Binder design against a helicase helix-turn-helix domain

A tryptophan stands out on one helix of the target site, amid hydrophobic and charged side chains. The target is a bacterial helicase helix-turn-helix domain-containing protein, possibly just one domain of it, and the binder is an 88-residue minibinder. All structures and changes in binding here are computed, with no measurement to confirm them.

Target sequence: MQSNKALNYSFEGKTIEEIAAERSMAASTIEGHLALYVKTGQIDVYKLVSEEKVKKISDYFLKAENTMLGPAKVALNNEVDWSELRYVMNYLEFKKTTRKDPT

Starting binder: MREVIPLIGNTIFFRLKRAEGLSTSSLKRIVKRRLREAGIDLKDVEVYVEKKNGRYEVLIEFYRLPDGKVKALVDEENPYDITIIIEN

Backbone model:
């Protein structure tokens, strides 16, 4: 099992497409792994999504009636990608499930 | 080569190679058909299909998750080869 080595998939200087080519995997599979690792806290969302976009997406979800990605994409004028929305939502989930006290 | 795309949270997301003559509307209808064939009530799901960077981007987003584990089997090189599976 390569779950721990999956952290070293990391995009350190490489695009998801470059990693996919090196690993002979579909880019979608790699994105799914990265989204899961954000949810578990294994990857820092800021390595995947700009600080500006994390803030925009987080601010939207804090006010939103629901956490659906479709309405979020429209509300943010399609200026963020589906992957970015999913990464940030999983980051917020990670914070919620591991946080006992605000800081 | 087919890849297994899991449900993460309430979404399944994948990219597919573009094919001439296959519009985003047509691909959306194909995905919805595969969802129905798997026994998923289309009232419980939204499907979004876009063209970006030379590929289709497909997001399947559930309002209500079905019983069981939902997966997509896709072939990035063949946008018609999409299967939805629910494992109980």
């Amino acid at each position: 099992m390569q779950s721990n080595k999956a952290l070293n998939y990391s995009f350190e200087g490489k695009t998801i497409e470059e990693i996919a080519a090196e690993r002979s995997m579909a880019a979608s599979t790699i994105e799914g792994h990265l989204a899961l690792y954000v949810k578990t806290g294994q990857i820092d969302v800021y390595k995947l999504v700009s600080e500006e976009k994390v803030k925009k997406i987080s601010d939207y979800f804090l006010k939103a009636e629901n956490t659906m990605l479709g309405p979020a994409k429209v509300a943010l004028n399609n200026e963020v990608d589906w992957s970015e929305l999913r990464y940030v939502m999983n980051y917020l989930e990670f914070k919620k499930t591991t946080r006992k006290d605000p800081t | 080569m087919r890849e297994v795309i899991p449900l993460i949270g309430n979404t399944i997301f994948f990219r597919l190679k573009r094919a001439e003559g296959l519009s985003t509307s047509s691909l959306k209808r194909i995905v919805k058909r595969r969802l129905r064939e798997a026994g998923i009530d289309l009232k419980d799901v939204e499907v979004y299909v876009e063209k970006k960077n030379g590929r289709y981007e497909v997001l399947i987003e559930f309002y209500r998750l079905p019983d069981g584990k939902v997966k997509a089997l896709v072939d990035e090189e063949n946008p018609y080869d999409i299967t939805i599976i629910i494992e109980n």

Initially, binder Phe13, Tyr48, Glu50 and Leu59 gather around that tryptophan, target Trp82. Each trial makes substitutions in the template, the best binder so far.

Carrying glutamine in place of both Glu50 and Glu61, the binder is predicted to bind much like the template, which stays. Binder position 50 loses its salt bridge to target Lys73 and its hydrogen bond to Trp82. Binder Gln61 keeps a hydrogen bond to the target backbone at Leu69 and trades Gly70 for Thr67, suggesting that neither charge is essential.

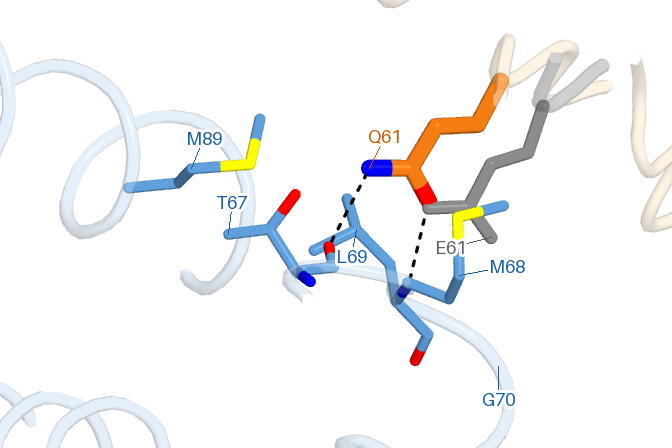
Glutamine (orange) in place of Glu61 (gray), with target Thr67, Met68, Leu69 and Gly70 (blue). Throughout, dashed lines are the polar contacts of just the one model drawn; the text follows the consensus of the predictions, so the two can differ.

I'd call lysine in place of Glu50, with isoleucine in place of Glu57, a heavy predicted loser, and it is dropped. No reliable arrangement of the complex emerges. Binder Glu50 pairs with target Lys73 in the template, so a lysine there may be repelled.

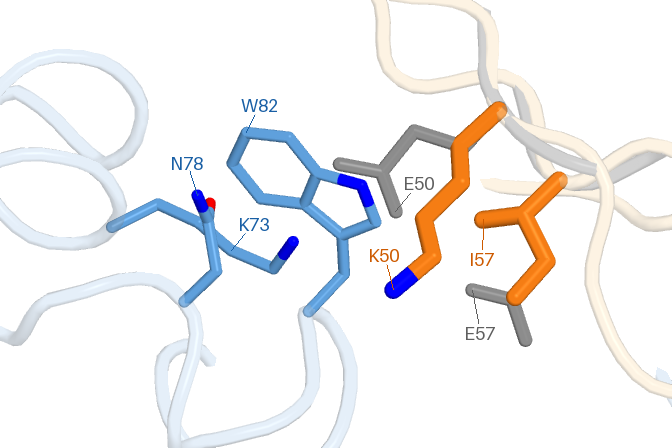
Binder Lys50 and Ile57, overlaid on the template's pose, with target Lys73, Asn78 and Trp82.

As far as predicted binding goes, tyrosine in place of Ile5 with lysine in place of Phe13 is detrimental and is not kept. Binder Tyr5 meets target Ala26, and binder Lys13 gains a salt bridge to target Glu31. However, binder Glu57 now lies near that same negative charge, and binder Thr11 and Leu59 leave target Leu69, which may outweigh the gains.

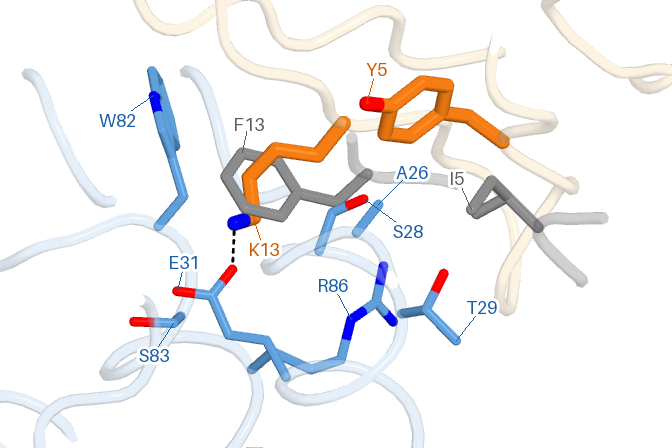
Binder substitutions Lys13 and Tyr5, with target Ala26, Ser28, Glu31 and Trp82.

Relative to the template, tyrosine in place of Ile8 with leucine in place of Phe13 hardly alters the modelled association, so the template stands. Binder Tyr8 still covers target Gly32 but exchanges Leu36 for Arg86. Binder Leu13 rests against target Trp82, Ser83 and Arg86, apparently standing in for the aromatic ring.

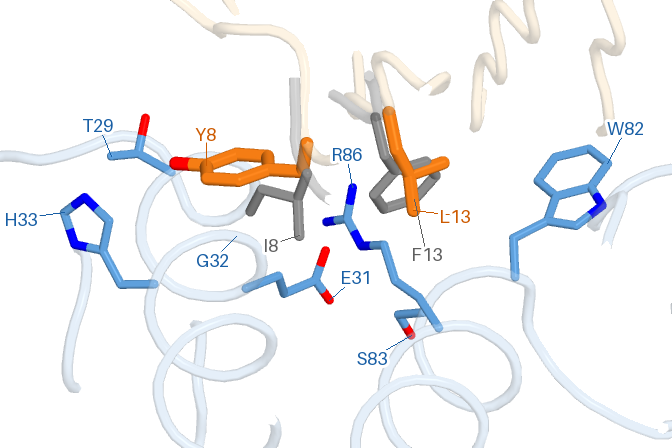
Binder substitutions Tyr8 and Leu13, with target Gly32, Trp82, Ser83 and Arg86.

With isoleucine in place of Gly9 and tryptophan in place of Leu59, the binder's predicted hold is far weaker, and both are discarded. The variant cannot be placed with confidence. Binder Leu59 sits against target Leu69 and Trp82, where tryptophan may be too bulky, though losing the flexible loop glycine could also matter.

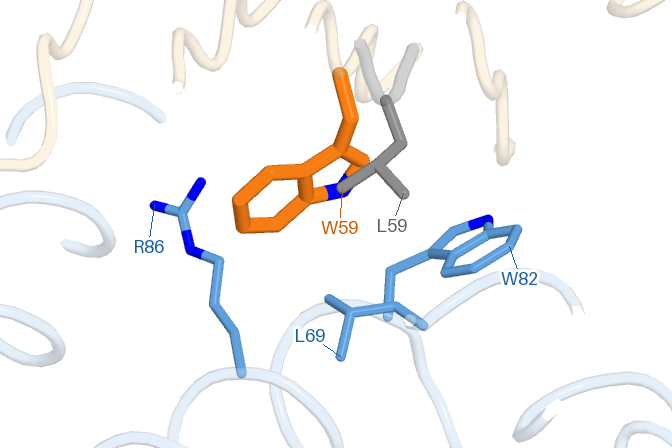
Binder Trp59, overlaid on the template's pose, with target Leu69, Trp82 and Arg86.

Carrying tryptophan in place of Phe14 and lysine in place of Glu61, the binder is expected to bind far worse than the template, which stays. Binder position 14 only grazes target Ser28 either way. Binder Lys61 hydrogen-bonds to target Thr67 instead of the Leu69 and Gly70 backbone, plausibly giving up an anchor.

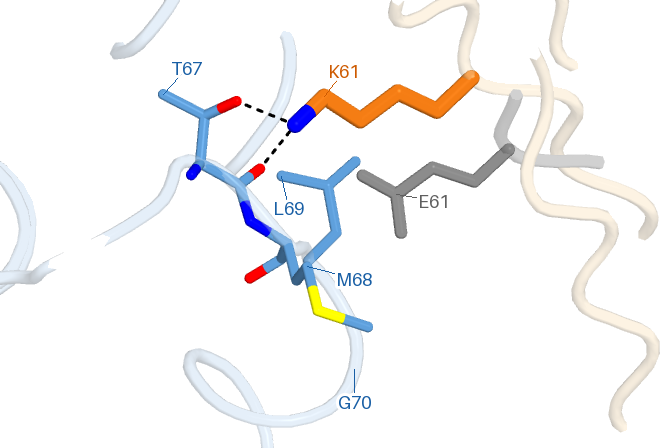
Lysine in place of Glu61, with target Thr67, Leu69 and Gly70.

With threonine in place of Ile8 and tryptophan in place of Tyr48, the design is predicted to be a weaker binder and is set aside. Binder Trp48 retains target Gly70 and Trp82 and adds Val74. The smaller, polar binder Thr8 loses target Gly32 and Leu36, perhaps the costlier change.

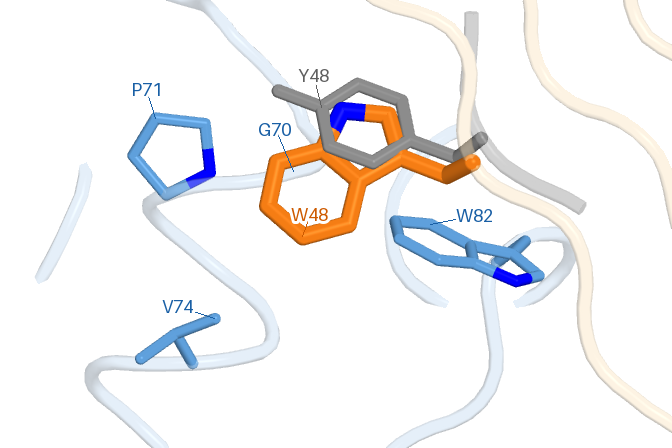
Tryptophan in place of Tyr48, with target Gly70, Val74 and Trp82.

I'd call tryptophan in place of Gly9, with serine in place of Tyr63, a loser for computed binding, and neither is kept. Binder Trp9 reaches target Met89 and Glu93, but binder Ser63 scarcely touches target Met68, where the tyrosine ring lay. The new packing may not repay that loss.

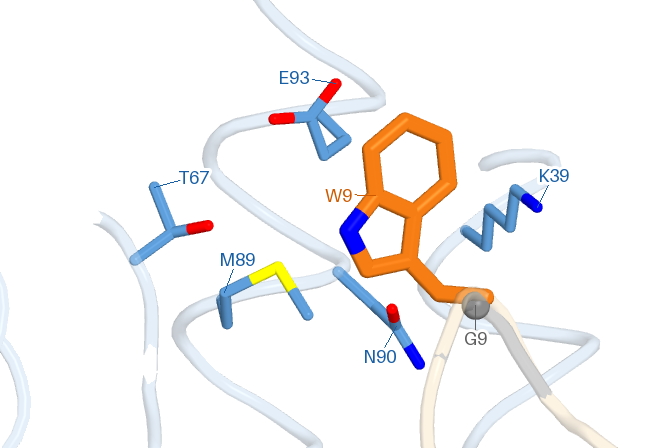
Tryptophan in place of Gly9, with target Met89, Asn90 and Glu93.

For predicted binding, leucine in place of Tyr48 with tyrosine in place of Glu61 is severely detrimental and is rejected. Binder Leu48 loses target Gly70, and binder Tyr61 lies against target Leu69 and Met89 without the glutamate's bonds to the backbone. The whole binder shifts, suggesting that one or both original residues help position it.

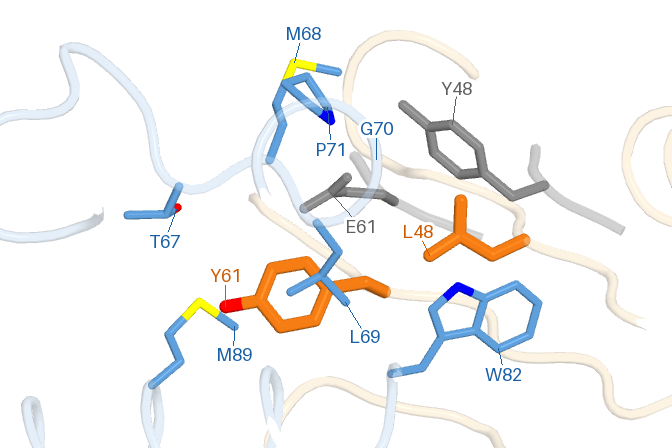
Binder substitutions Tyr61 and Leu48, with target Leu69, Gly70, Trp82 and Met89.

Relative to the template, alanine in place of Ser26 with methionine in place of Leu59 strengthens the predicted association, and both carry forward. Binder position 26, in a helix, has no lasting target contact either way. Binder Met59 keeps target Trp82 but loses Leu69, so the contacts do not explain the gain.

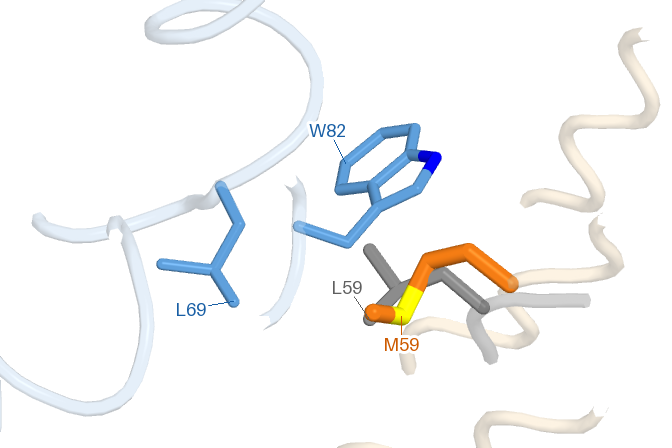
Methionine in place of Leu59, with target Leu69 and Trp82.

With histidine in place of Glu3 and aspartate in place of Glu77, the binder's modelled hold is far stronger, making this the template. On the first strand, binder His3 keeps the packing against target Met25 and Ala26 and adds a hydrogen bond to the Ser24 backbone. Binder Pro6 now meets target Thr29, and binder Thr11 gains a backbone hydrogen bond with target Arg86. Binder Asp77 makes no steady contact, so histidine seems the likelier cause, although it is not tested alone.

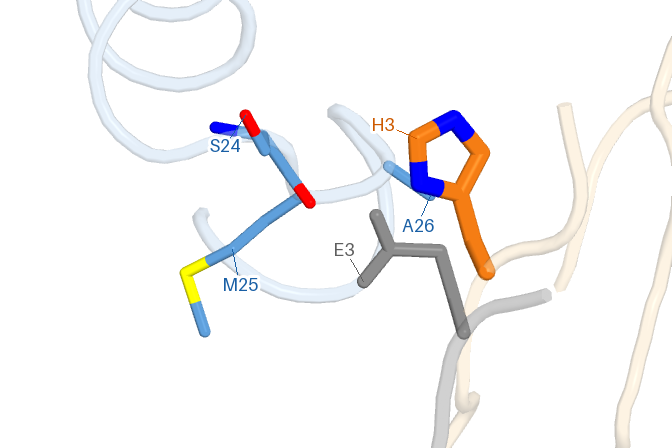
Histidine in place of Glu3, with target Ser24, Met25 and Ala26.

Carrying alanine in place of both Arg15 and Lys52, the binder is predicted to bind far worse, and the template stays. The complex has no dependable pose. Alanine cannot form the salt bridges from binder Arg15 to target Glu31 and binder Lys52 to target Asp81, so at least one probably matters.

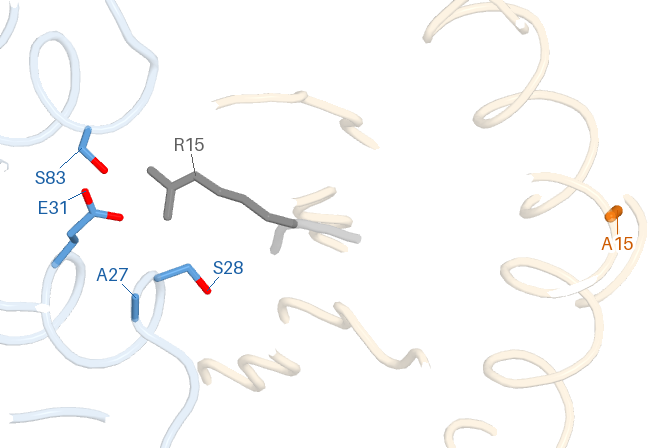
Binder Ala15, overlaid on the template's pose, with target Ser28, Glu31 and Ser83.

With lysine in place of Ile5 and phenylalanine in place of Glu76, the design is expected to be a weaker binder and is dropped. Binder Lys5 hydrogen-bonds to target Ser28 and Thr29, and binder Phe76 settles on target Ala26. Meanwhile binder His3 loses its packing against target Met25 and Ala26, hinting at competition for one small patch.

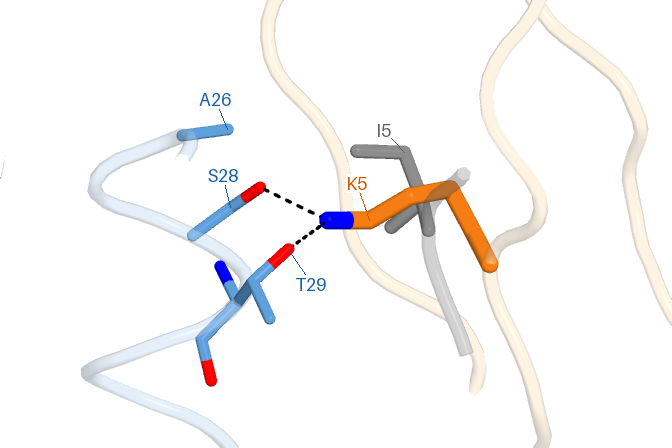
Lysine in place of Ile5, with target Ala26, Ser28 and Thr29.

I'd call arginine in place of both Phe13 and Glu61 a predicted loser by a wide margin, and the template stands. The variant's placement is uncertain. Long cationic side chains may suit neither binder Phe13's seat on target Trp82 nor binder Glu61's approach to the target backbone.

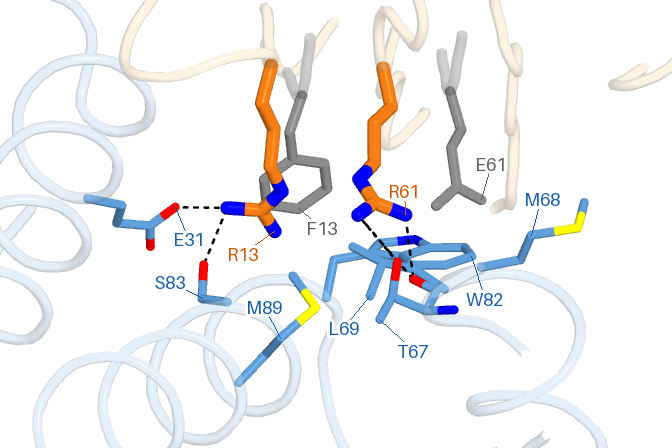
Binder substitutions Arg61 and Arg13, with target Glu31, Leu69 and Trp82.

As far as computed binding goes, phenylalanine in place of Ile12 with methionine in place of Glu61 is strongly detrimental and is not adopted. Binder Phe12 finds no stable contact. Binder Met61 touches target Leu69 without hydrogen-bonding to its backbone, and binder Ile8 and Thr11 lose their contacts with target Arg86. Either loss could contribute.

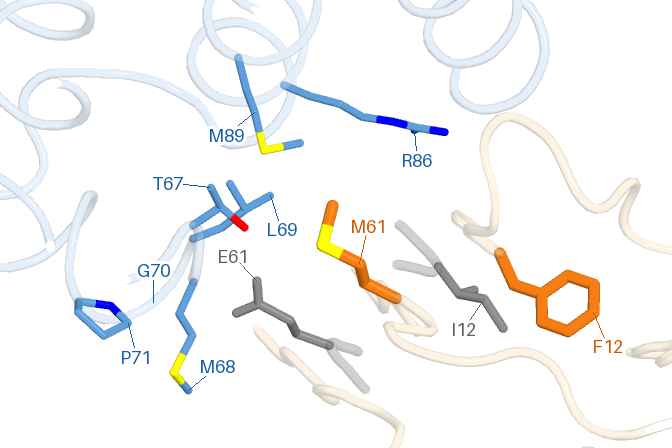
Binder substitutions Met61 and Phe12, with target Leu69, Gly70 and Arg86.

Relative to the template, leucine in place of Phe13 with glutamine in place of Glu50 leaves the predicted association about the same, and neither carries forward. Binder Leu13 preserves the contacts with target Ser28 and Trp82. Binder Gln50 trades the salt bridge with target Lys73 for a hydrogen bond to Asn78, again suggesting that this charge is dispensable.

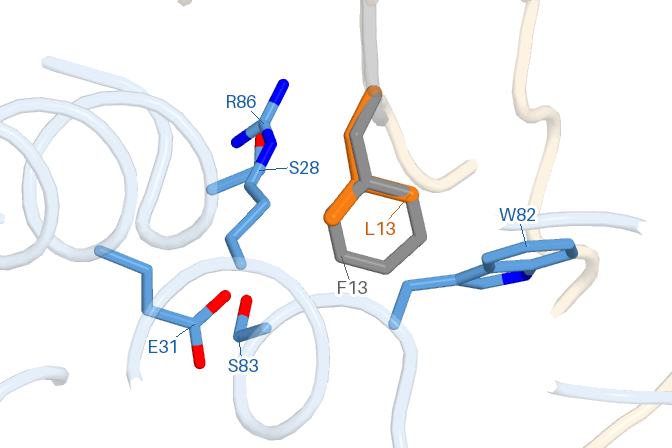
Leucine in place of Phe13, with target Ser28 and Trp82.

With tryptophan in place of Thr11 and asparagine in place of Phe14, the binder's computed hold is far weaker, and both are discarded. Binder Trp11 spreads over target Leu69, Arg86 and Met89 but lacks threonine's hydrogen bonds to Arg86, which may be worth more. Binder Asn14 still only brushes target Ser28, though it could destabilize its own strand.

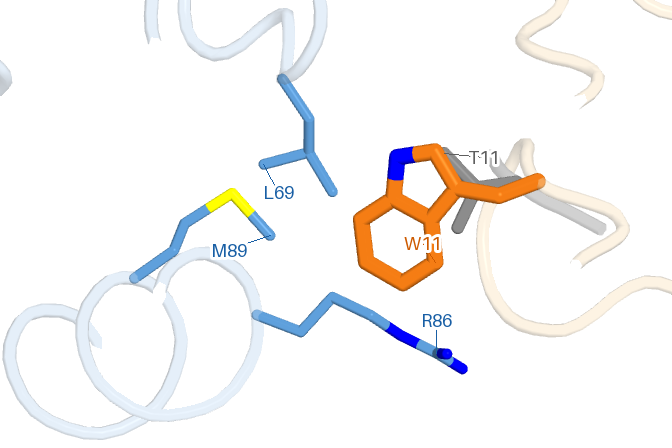
Tryptophan in place of Thr11, with target Leu69, Arg86 and Met89.

Carrying serine in place of Pro6 and tyrosine in place of Glu76, the binder is predicted to bind worse than the template, which stays. Binder Ser6 loses target Thr29, while binder Tyr76 leans on target Ala26. As in the phenylalanine variant at position 76, binder His3 loses its packing, so a ring there may crowd it out.

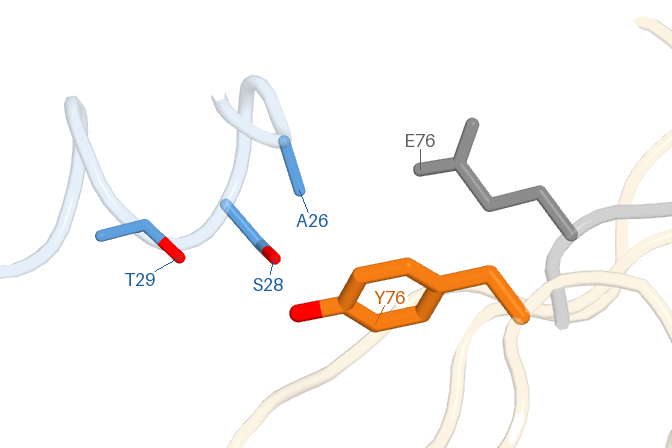
Tyrosine in place of Glu76, with target Ala26, Ser28 and Thr29.

The best design overall carries His3, Ala26, Met59 and Asp77. It is predicted to bind far better than the start, with a confidently modelled interface.

Final binder: MRHVIPLIGNTIFFRLKRAEGLSTSALKRIVKRRLREAGIDLKDVEVYVEKKNGRYEVMIEFYRLPDGKVKALVDEDNPYDITIIIEN

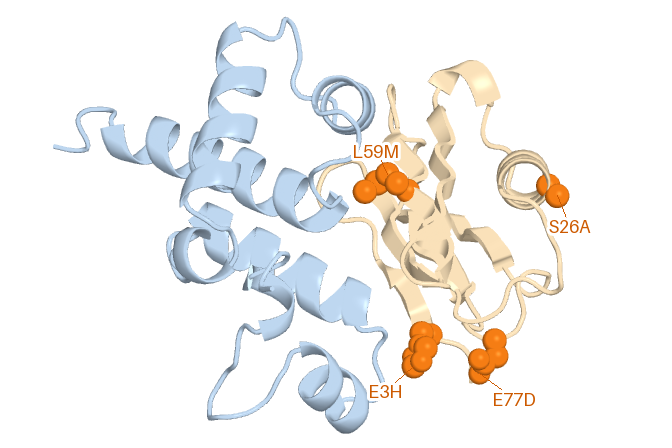
The final complex, with the target pale blue, the binder pale orange and the substituted side chains as orange spheres.

The predictions favor a binder whose strands surround target Trp82 with hydrophobic side chains: phenylalanine or leucine at 13, tyrosine at 48 and methionine at 59. Binder Ile8 and Tyr63 extend that packing to target Leu36 and Met68, respectively, and binder Pro6 covers target Thr29. The favored polar anchors are binder His3 at the target's Ser24 backbone, binder Thr11 at target Arg86, and glutamate or glutamine at binder position 61, bonded to the target's Leu69 backbone. Binder Arg15 and Lys52 supply positive charges opposite target Glu31 and Asp81, while binder position 50 accepts glutamate or glutamine.

Because the substitutions come in pairs, each individual preference is an inference. On the binder, the predictions argue against positive charge at 13, 50 or 61, a small polar residue at 8, bulk at 9, tryptophan at 11 or 59, aromatic rings at 76, and trading the hydrogen bonds at 61 for packing alone.